Biochemist: The target is an archaeal L-threonylcarbamoyladenylate synthase.

Target sequence: MSDVMTIITDEQIAYIKNGGVVAYPTSTLPGLGCIPTKEGLDTLFALKSRSSDKPVSLGVASLEQVVDLVEIDSRVIEFVEAFPRGSLTVIYPAKKTLDARLGGDAIAIRVFEHPAARALSEAVGPVTATSANEAGEEPASNVAEAAADLGLPDIAIITGKRATGPGSTFVKIDLSSDEPLVTIMREGIVPSRDVVTWWKNRH

Starting minibinder: QTEEERRAIERMLGGAPDQLEEVIRELRGEGAETLEELAEAFLRRALELMRDDKDRWIFYARAYIAARRQIARERR

The predicted pose of the binder on its target:
Amino acid sequence: MSDVMTIITDEQIAYIKNGGVVAYPTSTLPGLGCIPTKEGLDTLFALKSRSSDKPVSLGVASLEQVVDLVEIDSRVIEFVEAFPRGSLTVIYPAKKTLDARLGGDAIAIRVFEHPAARALSEAVGPVTATSANEAGEEPASNVAEAAADLGLPDIAIITGKRATGPGSTFVKIDLSSDEPLVTIMREGIVPSRDVVTWWKNRH
Amino acid sequence: QTEEERRAIERMLGGAPDQLEEVIRELRGEGAETLEELAEAFLRRALELMRDDKDRWIFYARAYIAARRQIARERR
């Protein structure tokens, strides 16, 4: 309890719920989050100068928050649980087509480790999980600095302990046949070899 | 300079130039003359409207963000 440095105020919750975009700390790079409504995504993609054909991930405190949105295979649950929380982003089949900016039928989801990111998702539900920077720029590791670089107001800054490091490892797993096909979309904090080895050695 | 500032804000707003011009004229009539003063006015209106008028508050919030990004670029 002495390490609880994150207080998300009622005003911040209202800001986010009404389509506001926040910067928040994660166990890796600062994240840029909104509730994935049309309004939130419009603002987020404009902030990042991001092409709408480059979807962003969702972040959650637990996969239970998205059981109505995506199909979750028990083998994928075992995979996610075998690595440090927050270290993986995994693509899941959507139960119904979502906004193309979230991936449409293929939704990338990260289970947060950082207490502030978890508290955010617990308060408002799934939020976008993308780096807090304009496209083509390097992210600041300090959340307040990242927010200032993007022009975000103070209400949009979720405070919490700073963490740095490579982002999550982004993995696609095709389970349509008996042999899972694993694709490393982006190597991050979990080495590609460890991901491939885990799936090869799974019984 | 002023035209560059307007264009930066317009990009964030998705190209609503008539609405932006009207708002800037109104705010300048209330005394907001510099980009920094416009940004403060945009934020104040956004926060006042946040709970009551979602479309108008998002307009002001985006205008604030665009103005702050332009201020930061000019100060580098």

All structures and binding effects here are computed predictions, with none measured at the bench. What does I65W, in the binder's fourth helix, do?

Structural biologist: It comes out far behind in the prediction. Isoleucine rests against target L47 and G151, whereas the tryptophan variant has no reliable placement. The indole may be too bulky for this spot.

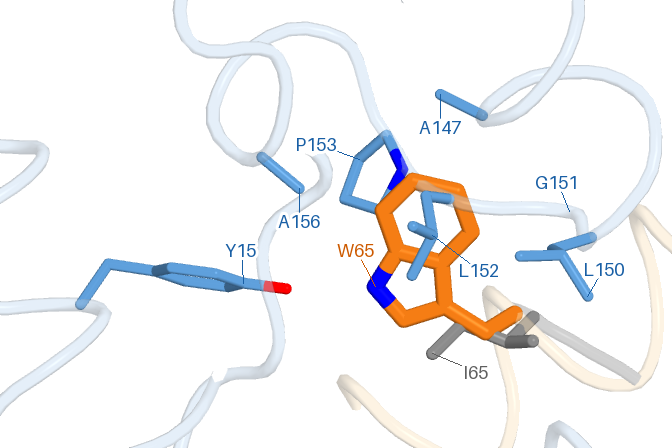
I65W is overlaid on the earlier pose, with the old side chain gray, the new one orange and target residues, including Y15, G151 and L152, blue. Each close-up shows one of several predicted models, with close polar atoms joined by dashes; a bond that most other predictions lack is treated as absent in the text.

Biochemist: And a smaller ring, I65F?

Structural biologist: The calculation strongly disfavors it too. No dependable pose emerges, which suggests that a flat ring substitutes poorly for isoleucine's compact branches.

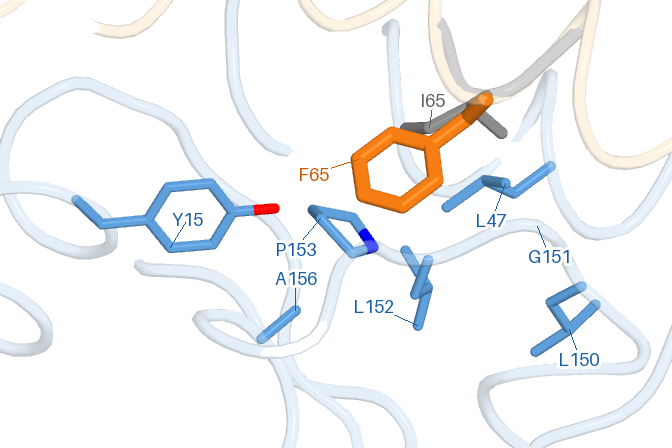
I65F is laid onto the earlier pose beside target L47, G151 and L152.

Biochemist: What about K54D, in the same helix?

Structural biologist: It is expected to reduce affinity sharply. Lysine lies against target N18 and E39. The variant's position is uncertain, but a negative charge near E39 could be repelled.

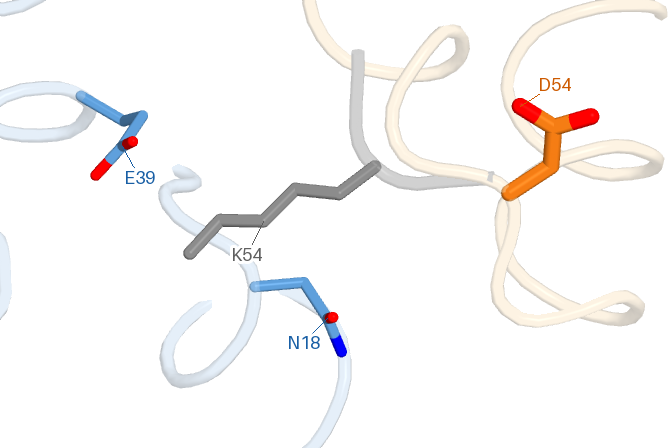
K54D is superimposed on the earlier pose near target N18 and E39.

Biochemist: How does W57T fare, one turn along?

Structural biologist: It is predicted to destabilize the complex greatly, so the starting design remains the current lead. Tryptophan covers target Y15, N18, G19 and G20 and hydrogen bonds to the N18 backbone. Threonine gives no convincing pose and is probably too small to span that surface.

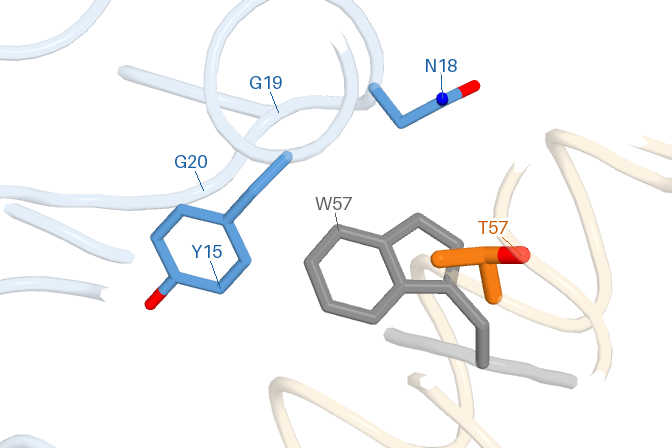
W57T is shown with target Y15, N18, G19 and G20.

Biochemist: What happens with M12F, in the first helix?

Structural biologist: It comes out far ahead in the prediction and becomes the current lead. Phenylalanine meets the same target residues as methionine, A46 and L47. A rigid ring plausibly covers this hydrophobic patch better and gives up less freedom on binding.

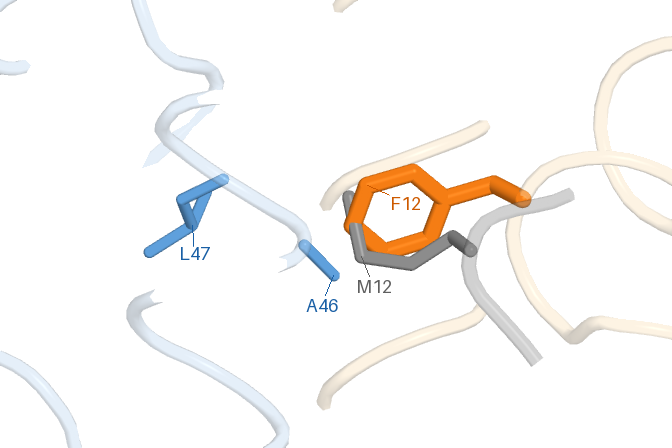
M12F appears beside target A46 and L47.

Biochemist: With F12 carried forward, what does R69F do in the fourth helix?

Structural biologist: That variant is expected to be a much weaker binder. Arginine leans on target L47 and L150, hydrogen bonds to both backbones and forms a salt bridge with E134. Phenylalanine cannot supply those polar interactions, and its binding mode is unresolved.

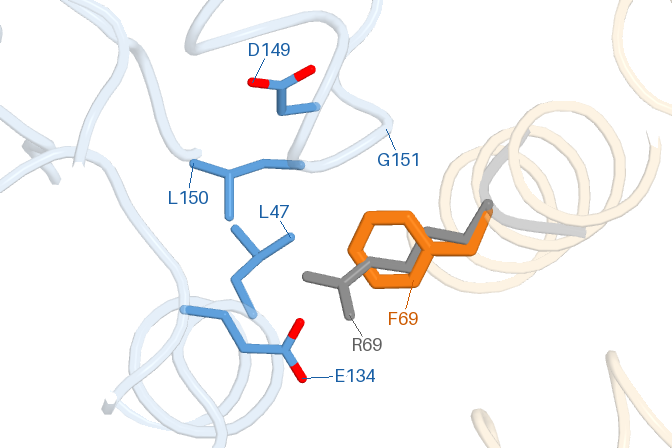
R69F is overlaid on the earlier pose near target L47, E134 and L150.

Biochemist: And I65Y?

Structural biologist: It falls far behind in the prediction. Isoleucine here touches target L47, G151 and L152. Tyrosine trades G151 for T43 and P153 and hydrogen bonds to target Y15 and the V21 backbone. Binder R73 gains a salt bridge to target E134, while binder R69 exchanges its bond to the target's L150 backbone for one to the A46 backbone. Accommodating the ring may cost more than the new contacts return.

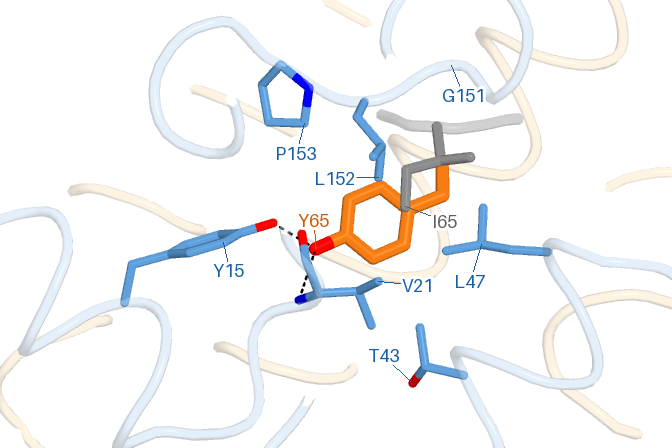
I65Y is shown among target Y15, V21, T43, L47 and L152.

Biochemist: What about the neighboring swap, Y64W?

Structural biologist: It is heavily disfavored by the calculation. Tyrosine sits against target P153, a common pairing of aromatic ring and proline. The tryptophan variant cannot be placed with confidence, perhaps because the larger ring fits poorly.

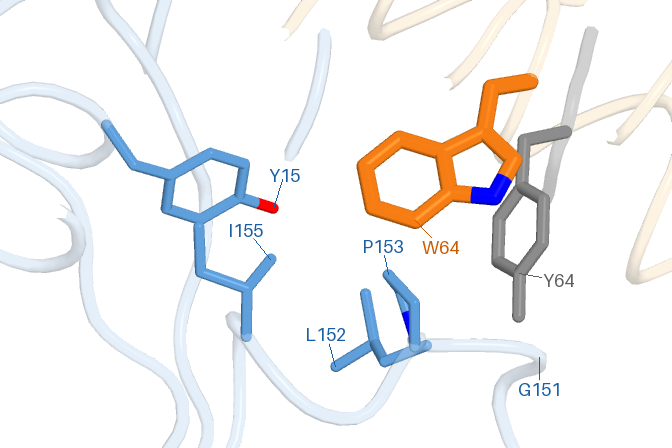
Y64W appears with target Y15, P153 and I155.

Biochemist: How about L47V, in the binder's third helix?

Structural biologist: It is expected to reduce affinity. The binder's leucine reaches target I155, while the shorter valine loses that contact and only grazes target E11.

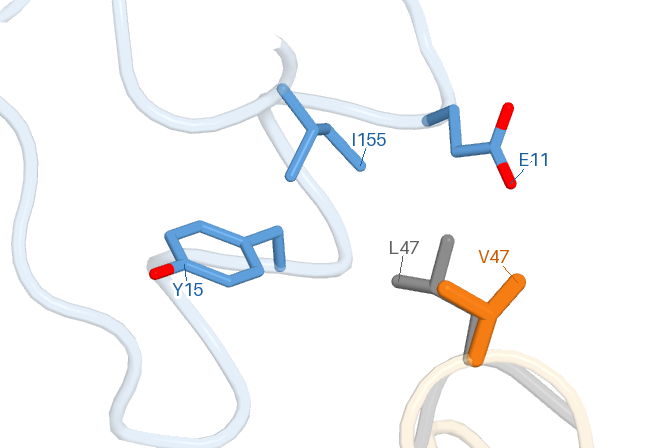
Binder L47V is shown near target E11, Y15 and I155.

Biochemist: Where does R69G land?

Structural biologist: Far behind in the prediction, without a trustworthy pose. Glycine removes the side chain that engages target L47, L150 and E134, and may loosen the helix. Together with R69F, this points to a need for arginine's polar tip.

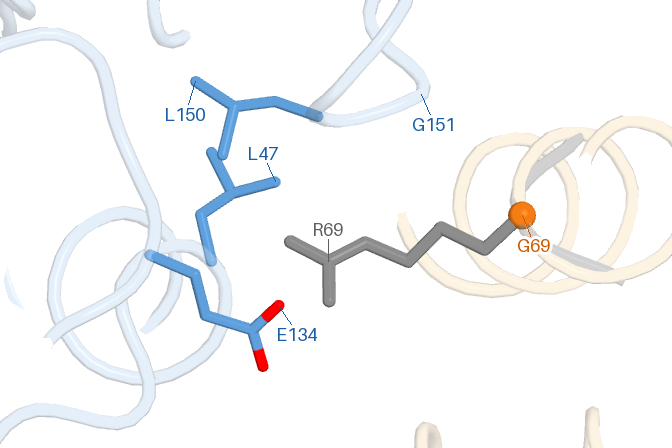
R69G is laid onto the earlier pose beside target L47, E134 and L150.

Biochemist: What does the W57F step give?

Structural biologist: It is strongly favored by the calculation and joins F12 in the current lead. Phenylalanine keeps target Y15, N18 and G20, giving up G19 and the bond to the N18 backbone. The backbone of binder M50 now hydrogen bonds to N18, and binder R62 loses its packing against target T43. The smaller ring may let the helices settle more comfortably while still covering the patch.

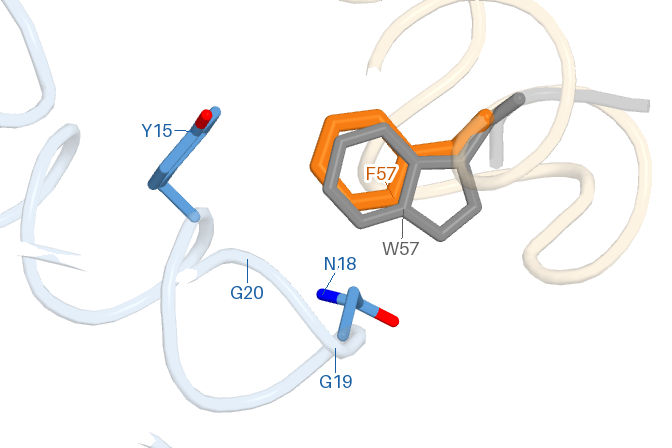
W57F appears against target Y15, N18, G19 and G20.

Biochemist: And R51P, in the third helix?

Structural biologist: The prediction is about level, so the swap is not kept. Arginine contacts target A14, whereas proline just brushes target N18, and binder M50 loses its bond to N18. The contacts don't explain why these losses are tolerated.

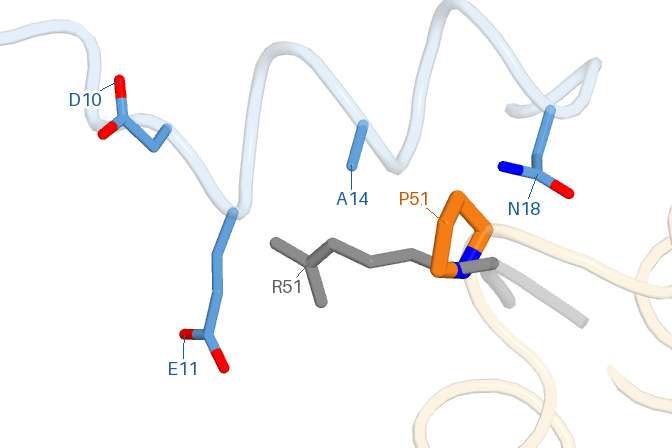
R51P is shown with target D10, E11, A14 and N18.

Biochemist: What about L47E on the binder?

Structural biologist: Predicted affinity hardly changes, and leucine stays. Glutamate makes no lasting target contact, but binder M50 takes up target I155. That compensation might explain why glutamate is tolerated when valine is not.

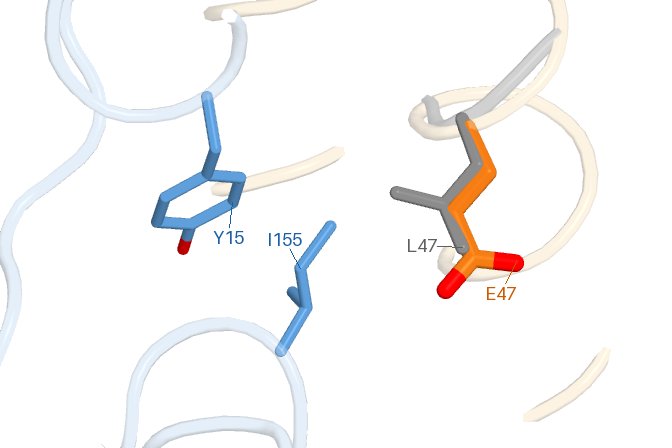
Binder L47E appears near target Y15 and I155.

Biochemist: How does R68I do, in the fourth helix?

Structural biologist: It is predicted to destabilize the complex severely. Arginine lies along target G151, and the variant finds no clear pose. A branched, nonpolar side chain may suit that exposed loop backbone poorly.

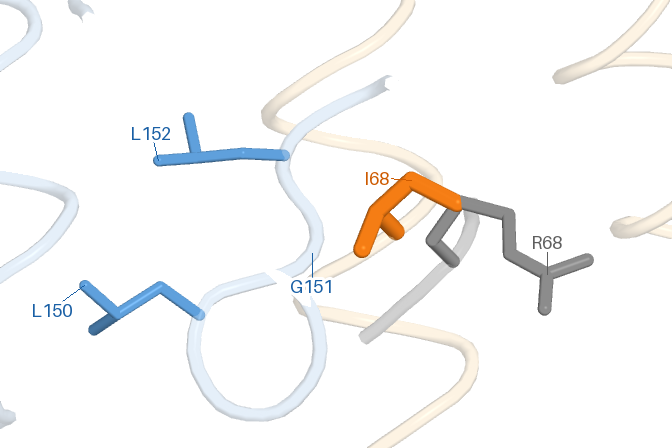
R68I is overlaid on the earlier pose beside target L150, G151 and L152.

Biochemist: And Q1M, at the binder's amino terminus?

Structural biologist: It is expected to enhance affinity and is carried into the current lead. Neither glutamine nor methionine steadily touches the target from this loop position, so the contacts offer no explanation.

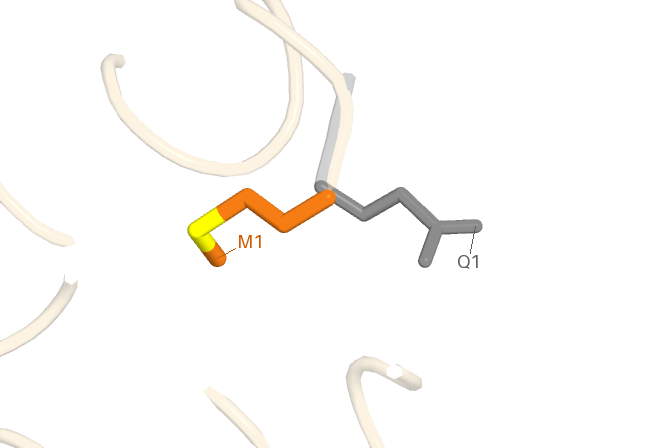
Q1M is shown with no target residue close enough to draw.

Biochemist: What does I65E do?

Structural biologist: The calculation disfavors it by a wide margin. Isoleucine's contacts with target L47, G151 and L152 vanish as the binder adopts a different pose, where glutamate hydrogen bonds to target S74 and sits near the like-charged E78. Burying a charge in the original site is probably too costly.

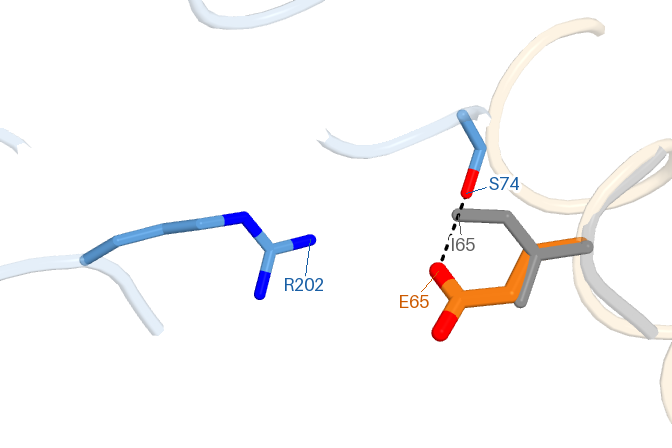
I65E is shown near target S74 and R202, with the old binder laid onto the new pose.

Biochemist: How about R68H?

Structural biologist: It comes out roughly even in the prediction, and arginine is retained. Histidine preserves the contact with target G151 and adds a hydrogen bond to its backbone. Both residues are polar, unlike isoleucine, which may be what this site prefers.

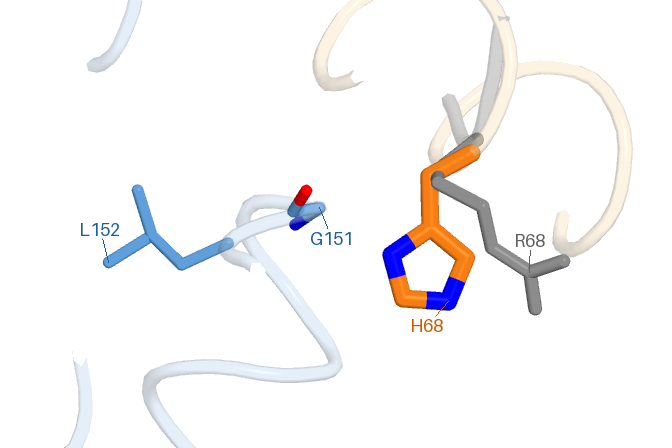
R68H appears beside target G151 and L152.

Biochemist: And F57P?

Structural biologist: It is expected to be a far weaker binder. Of the ring's target partners, Y15, N18 and G20, proline keeps only N18. Binder M50 loses its bond to N18, binder K54 parts from N18, and binder R51 leaves target A14. As with threonine, the missing ring likely matters, and proline may also distort the helix.

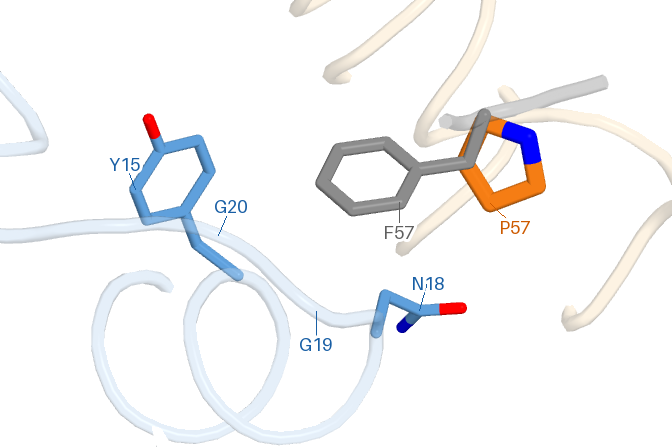
F57P is shown with target Y15, N18, G19 and G20.

Biochemist: Which design ranks highest overall?

Structural biologist: The one combining Q1M, M12F and W57F, which comes out far ahead of the start in the prediction and has a confidently modelled interface.

Final sequence: MTEEERRAIERFLGGAPDQLEEVIRELRGEGAETLEELAEAFLRRALELMRDDKDRFIFYARAYIAARRQIARERR

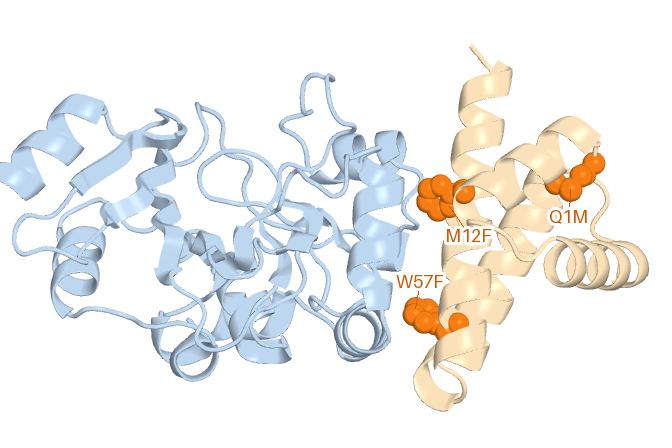
The whole final complex shows the target in pale blue and the binder in pale orange, with M1, F12 and F57 as orange spheres.

Biochemist: What does this target want from a binder?

Structural biologist: The predictions favor closely fitted hydrophobic side chains flanked by polar ones, mostly on the fourth helix. They prefer phenylalanine at binder position 12, against target A46 and L47, and at 57, over target Y15, N18 and G20. Position 65 does best with a compact isoleucine against target L47, G151 and L152, and 64 with tyrosine on target P153.

Around these, they favor arginine at 69 for target E134 and the nearby backbone, lysine at 54 by target N18, and arginine or histidine at 68 on target G151. Binder L43, M50, I58 and R62 also line the modelled interface but are not varied, and methionine at 1 is favored for no evident reason.

The calculations argue against aromatics or glutamate at 65, tryptophan at 64, losing the ring at 57, aspartate at 54, isoleucine at 68, valine at 47, and stripping position 69 of its long, positively charged side chain.